Designing a helical minibinder for a Bet v I/major latex protein

How can a pair of helices grip a surface where oily, polar and charged side chains sit side by side? This site, on a Bet v I/Major latex protein domain-containing protein from Pentapetalae, is built largely from strands that display aromatic rings among threonines and acidic residues. A binder has to cover the nonpolar parts while finding partners for any polar groups it takes away from water.

The target sequence is: MAEETQPRWEGKATAELKGPTPDQVWPFLADFCNVHKVFPAVDTCCRIDGVQGQPGLIRYCTSTALGDDSDPSKLKWANERLLMMDPSKKCFSYEVLDNNMGFKNYVATVRVMPMNDEDGKMRGCMIEWSFVSNPVEGWGLQDLSSLIDISVQSMAKKIENAIQEASG

The starting binder sequence is: SELERQIAEVEARMAQQVKDFMAARREFLKASALAGGKSREDLKEDFKQYSIAHHPRLKELNDEADRLSEELAAQ

In silico complex, binder last:
């Protein structure tokens, strides 16, 4: 009965990191309950249940940037459950559980892929963030797609900078 | 190690802070649905004040956990 009678939303966005290898980038993404360290829009992140790296791990995330900075009671938050993590493929998936952002049946997959030139030489990597979700009330698909694109771009830049600082 | 113990304690406090917030939210929603005692507007104001305090407390703990983790990694 709660069958999806409305079309599900799907989309994806990618960001390039010039220089870093997938092995250098993956640890930042795999640290599921520390996403605030690589995602500027997330203020806090903590484990509330489960075991690091294992399906069933749940993180609680908060954001003032996605809410209304002038009204702290409009802080955005979400519980998010890890569905799959495969370090050999540098890929993980998660779903959003209870939240105050209006997400319903939201599932995302994040993966890191090498970027090679024509000669097969690695010149960096890409982060791909894809999602499937029921429509978010009051939004259009473009609103969600734009949020995901902005998010992956800022995350990639933060990780790229962190890697450069460790080497410098 | 002592740093590992301190990190675990802070993480436990963060998890408890979140559980308390979720429980308070559940009680607010239940009370709103039952329409007993206080008006819906009074209940909304009470929960708003609670939620305003929640985030700064969690952020302090999150920052402390981050600091301890960096100290551990430097050993």
């Amino acid at each position: 009965m709660a069958e999806e009678t409305q079309p599900r939303w799907e989309g994806k966005a990618t960001a390039e990191l010039k220089g870093p290898t997938p092995d250098q980038v993956w640890p930042f993404l795999a640290d599921f309950c520390n996403v605030h360290k690589v995602f500027p829009a997330v203020d806090t992140c903590c484990r509330i249940d489960g075991v690091q790296g294992q399906p069933g791990l749940i993180r609680y995330c908060t954001s003032t940037a996605l809410g209304d900075d002038s009204d702290p009671s409009k802080l955005k938050w979400a519980n998010e459950r890890l569905l799959m993590m495969d370090p050999s493929k540098k890929c993980f998936s998660y779903e959003v559980l209870d939240n105050n952002m209006g997400f319903k049946n939201y599932v995302a997959t994040v993966r890191v892929m090498p970027m090679n030139d024509e000669d097969g030489k690695m010149r960096g990597c890409m982060i791909e963030w894809s999602f499937v979700s029921n429509p978010v009330e009051g939004w259009g698909l473009q609103d969600l797609s734009s949020l995901i694109d902005i998010s992956v771009q800022s995350m990639a830049k933060k990780i790229e900078n962190a890697i450069q600082e460790a080497s410098g | 190690s002592e740093l590992e113990r301190q990190i675990a304690e802070v993480e436990a406090r963060m998890a408890q802070q979140v559980k308390d917030f979720m429980a308070a939210r559940r009680e607010f929603l239940k009370a709103s649905a039952l329409a007993g005692g206080k008006s819906r507007e009074d209940l909304k104001e009470d929960f708003k004040q609670y939620s305003i305090a929640h985030h700064p407390r969690l952020k302090e703990l999150n920052d402390e956990a981050d600091r301890l983790s960096e100290e551990l990694a430097a050993q």

All structures and binding effects described here are computed predictions, not laboratory measurements. Each candidate carries one or more swaps in the binder and is compared with the current lead, the best design up to that point.

What does M22F do in the binder's first helix? Computed binding goes down sharply. M22 rests against target Y60 and W77, and with phenylalanine there the binder has no reliable placement. A rigid ring may fit between these aromatics less easily than flexible methionine.

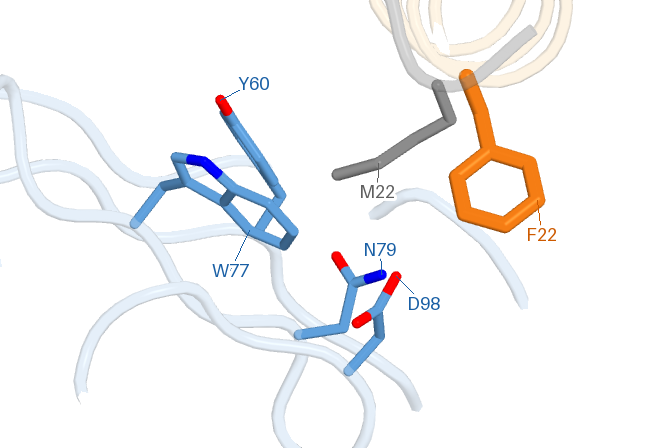
M22F is overlaid on the lead's pose near target Y60, W77, N79 and D98, with the old side chain gray, the new one orange and target residues blue. The close-ups each come from a single predicted structure, whose polar contacts are dashed; the discussion ignores those that don't recur across predictions.

How do M14W and H54L fare together? Predicted binding is far weaker. In the lead, M14 touches target C46, while H54, on the second helix, hydrogen bonds to target Y60. The candidate finds no convincing fit, perhaps because tryptophan is bulky or because leucine cannot make that bond.

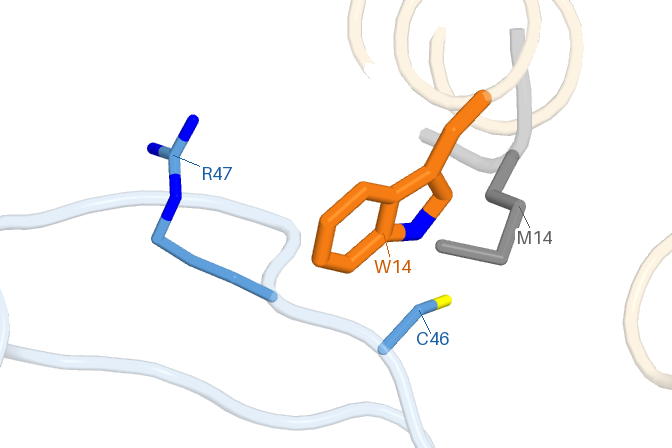
M14W is shown beside target C46 and R47.

What follows from N62Y? The modelled interface deteriorates severely. The small amide of N62 nestles against target H36 and T44, hydrogen bonding to H36 and the backbone of C45. Tyrosine is probably too large to do the same, and the binder's position becomes uncertain.

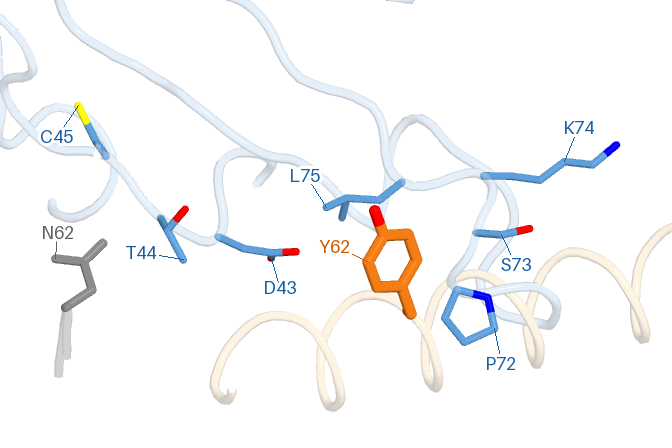
N62Y is overlaid near target D43, T44, C45 and L75.

What about R25L? This swap is predicted to diminish binding greatly, leaving no dependable complex. R25 lies against target W77 and forms a salt bridge with target D98. Leucine offers a nonpolar surface but no charge, which suggests that the salt bridge matters.

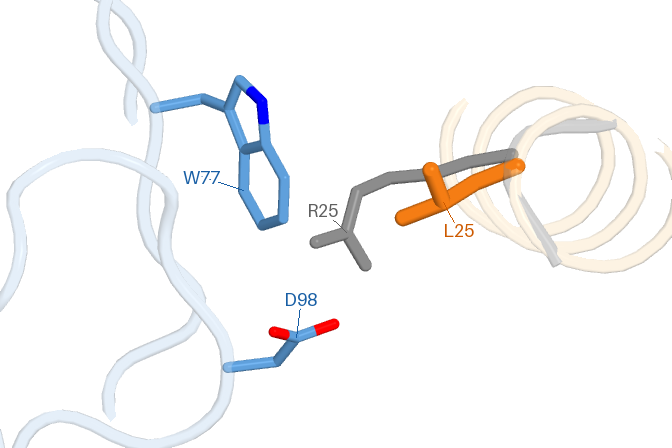
R25L is overlaid near target W77 and D98.

How does the binder respond to H54Y with K59Q? Computed binding drops steeply. The lead's H54 bonds to target Y60 and its K59 leans on target T44. Both replacements can form hydrogen bonds, yet no clear docking emerges, and their effects cannot be separated.

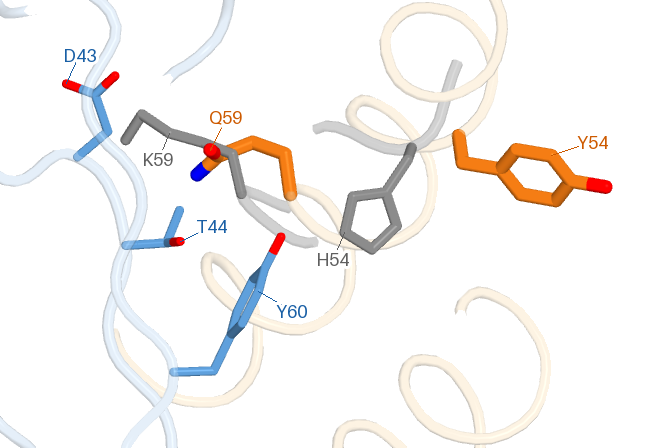
H54Y and K59Q are overlaid near target D43, T44 and Y60.

What comes of H55R with S69W? Predicted binding is about the same, so neither swap is kept. H55 touches target D43 and L75; arginine retains L75 and forms salt bridges with target D43 and D69. Binder position 69 only grazes target K37, as serine or as tryptophan. The new charge pairs may merely repay the cost of shedding water.

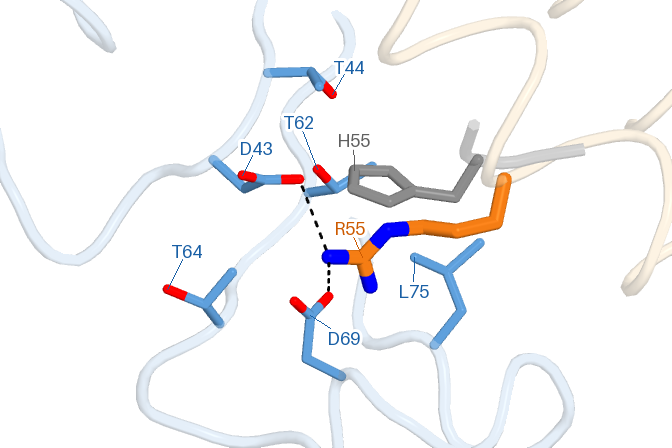
H55R is shown among target D43, T44, D69 and L75.

What does K59S do alone? The modelled interface deteriorates badly, with no trustworthy arrangement of the two proteins. Lysine's long chain reaches target T44, and serine is presumably too short to replace that packing.

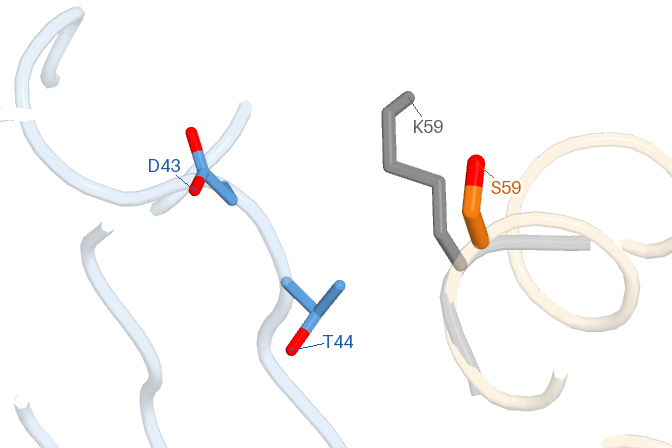
K59S is overlaid near target D43 and T44.

How does F28Y, in the first helix, compare? Computed binding goes up, and this candidate becomes the current lead. Neither ring makes lasting contact with the target. Elsewhere, binder D66 loses its packing against target K37 but keeps the salt bridge. These contacts do not explain the gain.

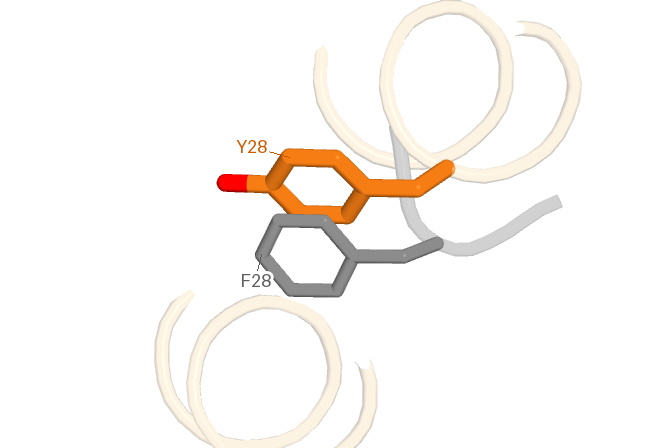
F28Y is shown with no target residue near enough to draw.

With Y28 carried forward, what do R25W and I52Y bring? Predicted binding is much weaker, and the binder cannot be placed with confidence. R25 pairs with target D98 beside W77, and I52 touches target S73 in a loop. The lost charge, the added bulk or both could be responsible.

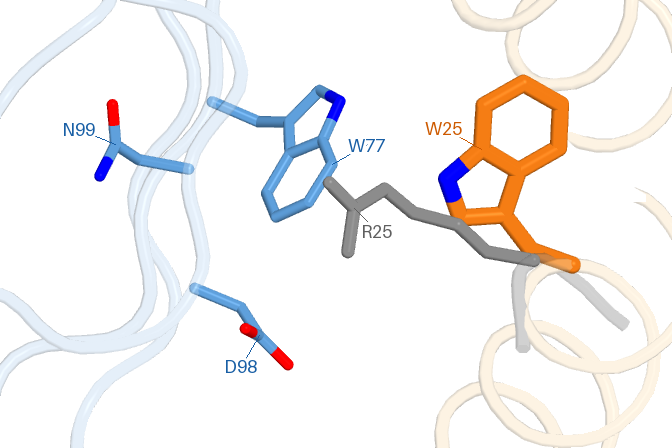
R25W is overlaid near target W77, D98 and N99.

What if R25W comes with F21M instead? Computed binding again falls far, without a settled fit. F21 and R25 both lie against target W77, so this candidate alters two partners of one ring and also removes the charge facing target D98.

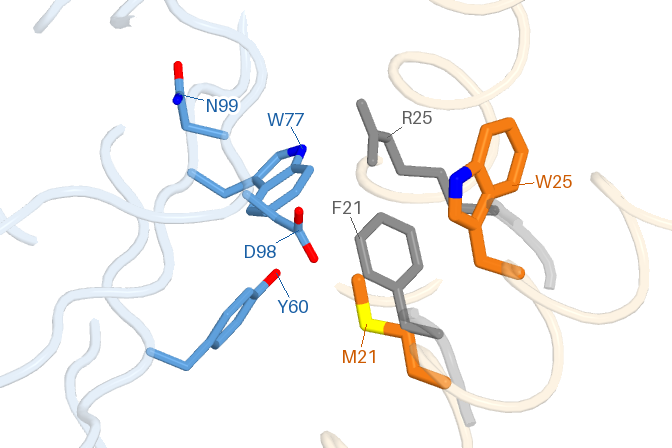
F21M and R25W are shown with target Y60, W77, D98 and N99.

What is the effect of N62H with D66P? The pair is predicted to diminish binding drastically, and no credible complex forms. In the lead, N62 touches target T44 and bonds to the C45 backbone, while D66 bonds to target H36 and pairs with K37. Proline removes the acid and may distort the helix, and histidine may miss the backbone bond.

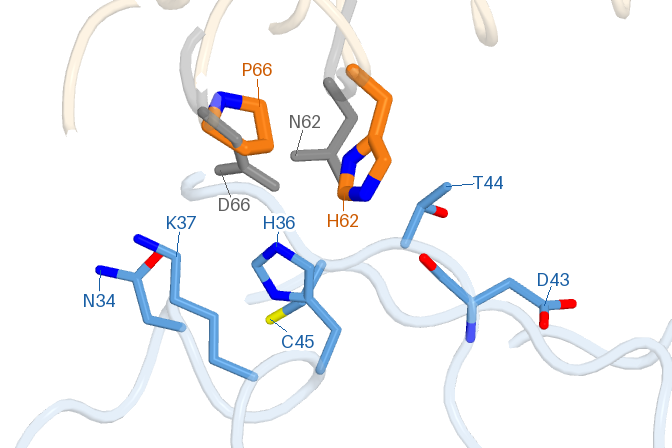
N62H and D66P are overlaid near target H36, K37, T44 and C45.

How do R25S and H55M perform? The modelled interface deteriorates greatly, leaving the docking unresolved. Serine likely reaches neither of R25's target partners, W77 and D98, although replacing H55 beside target L75 may contribute too.

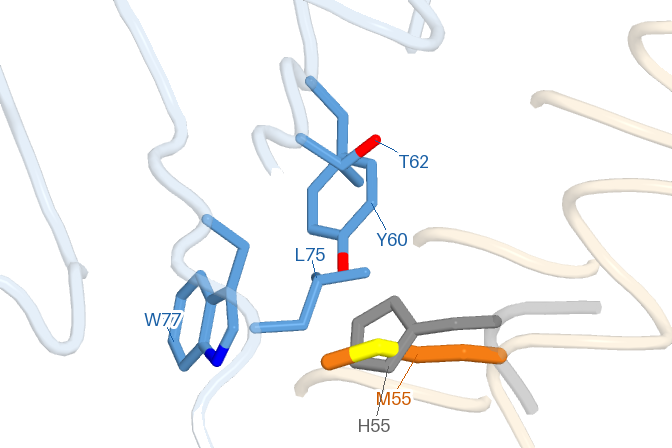
H55M is overlaid near target Y60, T62, L75 and W77.

What does M22F do now that the lead contains Y28? Predicted binding is weaker, though the drop is smaller than before. Phenylalanine keeps methionine's contacts with target Y60 and W77 and adds N79. Touching more residues need not mean fitting better, and the ring's shape may still be awkward here.

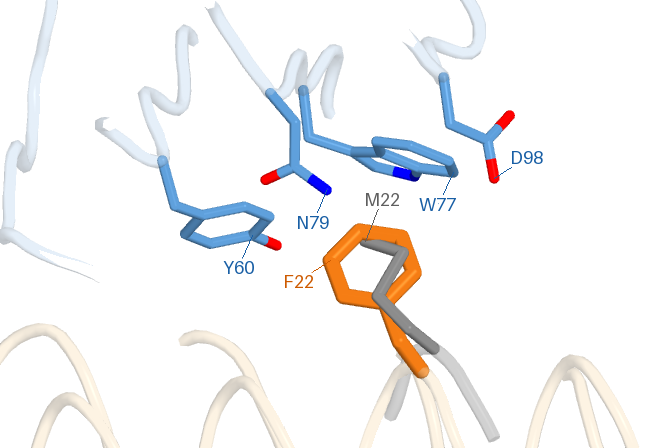
M22F is shown with target Y60, W77, N79 and D98.

What happens with K48Y? Computed binding goes down a long way. K48 meets target S73, whereas the tyrosine candidate has no well-defined position. Flexible, positive lysine may suit this loop, which carries acidic residues, better than a ring does.

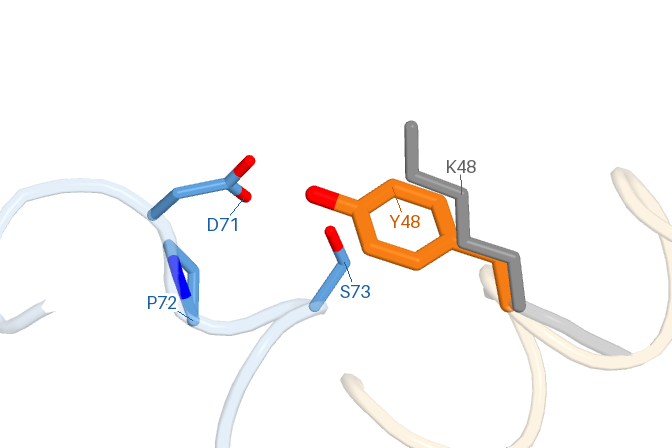
K48Y is overlaid near target D71, P72 and S73.

What about L58I together with K59Y? Predicted binding is far weaker, and the binder shifts on the target. L58 and K59 contact target Y60 and T44, respectively; I58 instead meets target I150, and Y59 brushes target D149. The binder also loses the I52 contact with S73 and the hydrogen bonds from H54 to Y60 and from N62 to C45. The original pair may help keep the second helix aligned.

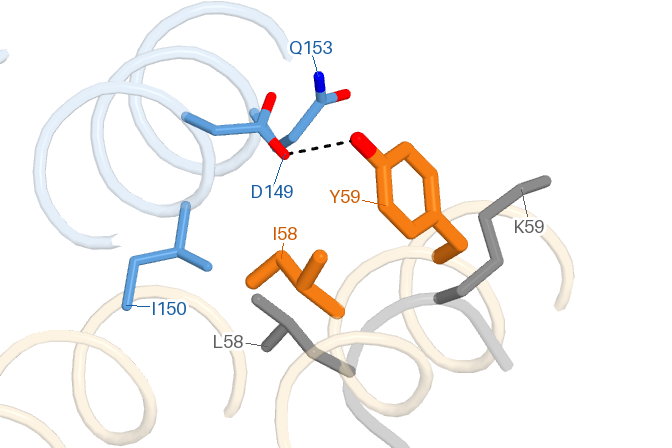
L58I and K59Y are shown near target D149, I150 and Q153, with the earlier binder superimposed.

And L58I with N62K? The modelled interface deteriorates sharply. K62 retains asparagine's contact with target T44 and its bond to the C45 backbone, adding a bond to N34 and packing against H36 and C45. Binder R25 also gains packing against target D98. However, I58 only skims target Y60, and H54 loses its bond to that ring. Looser coverage of Y60 may outweigh the additions, though neither swap is tested alone.

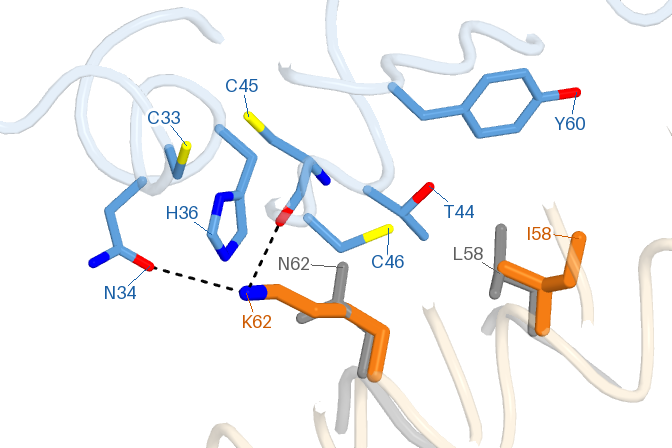
L58I and N62K are shown with target N34, H36, T44, C45 and Y60.

What results from F21W with H54F? The pair is predicted to boost binding, and both swaps join the current lead. F21 contacts target W77, while the larger W21 spans both W77 and Y60. F54 gives up histidine's hydrogen bond and scarcely reaches Y60, and binder M22 loses contact with both target rings. Tryptophan's broad face plausibly compensates, but the gain belongs to the two swaps together.

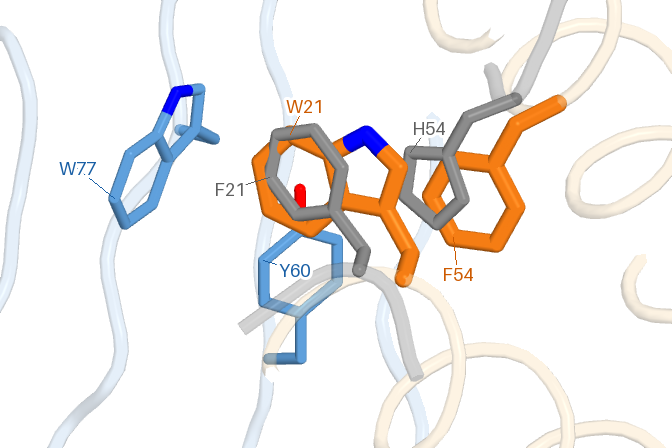
F21W and H54F are shown beside target Y60 and W77.

This candidate, carrying F21W, F28Y and H54F, is the best overall. Its predicted binding is far stronger than the starting design's, and its interface is modelled with confidence.

Its sequence is: SELERQIAEVEARMAQQVKDWMAARREYLKASALAGGKSREDLKEDFKQYSIAFHPRLKELNDEADRLSEELAAQ

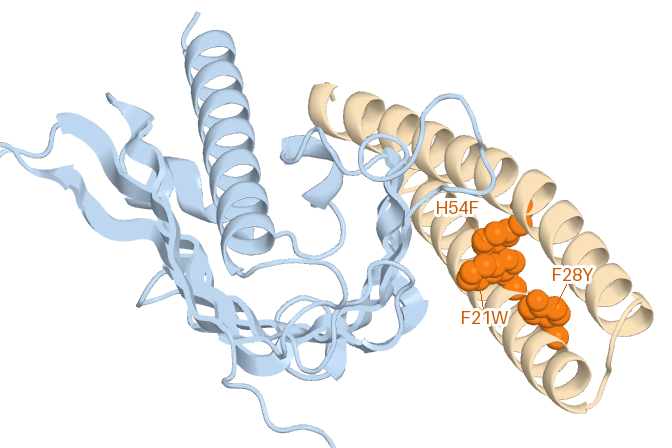
The final complex shows the target in pale blue and the binder in pale orange, with side chains that differ from the start as orange spheres.

The predictions favor a binder that surrounds target Y60 and W77 with nonpolar packing and flanks them with polar anchors. At the center, they favor tryptophan at binder position 21, paired with F54, while V18 and L58 also cover Y60. Binder H55 now supplies the hydrogen bond to Y60 and touches target L75. Nearby, binder M14 meets target C46, V18 and K19 engage I48, and flexible M22 meets N79. Y28 is favored without any steady contact.

Around that center, the predictions favor arginine at 25 for target W77 and D98, a small amide at 62 for H36 and the C45 backbone, and long lysines at 48 and 59 for S73 and T44. The best design also keeps an acid at 66 for target H36 and K37. The predictions argue against removing the charge at 25, enlarging 62, shortening 59, or placing phenylalanine at 22 or tyrosine at 48. Isoleucine at 58 and proline at 66 also warrant caution, though each appears only alongside another swap.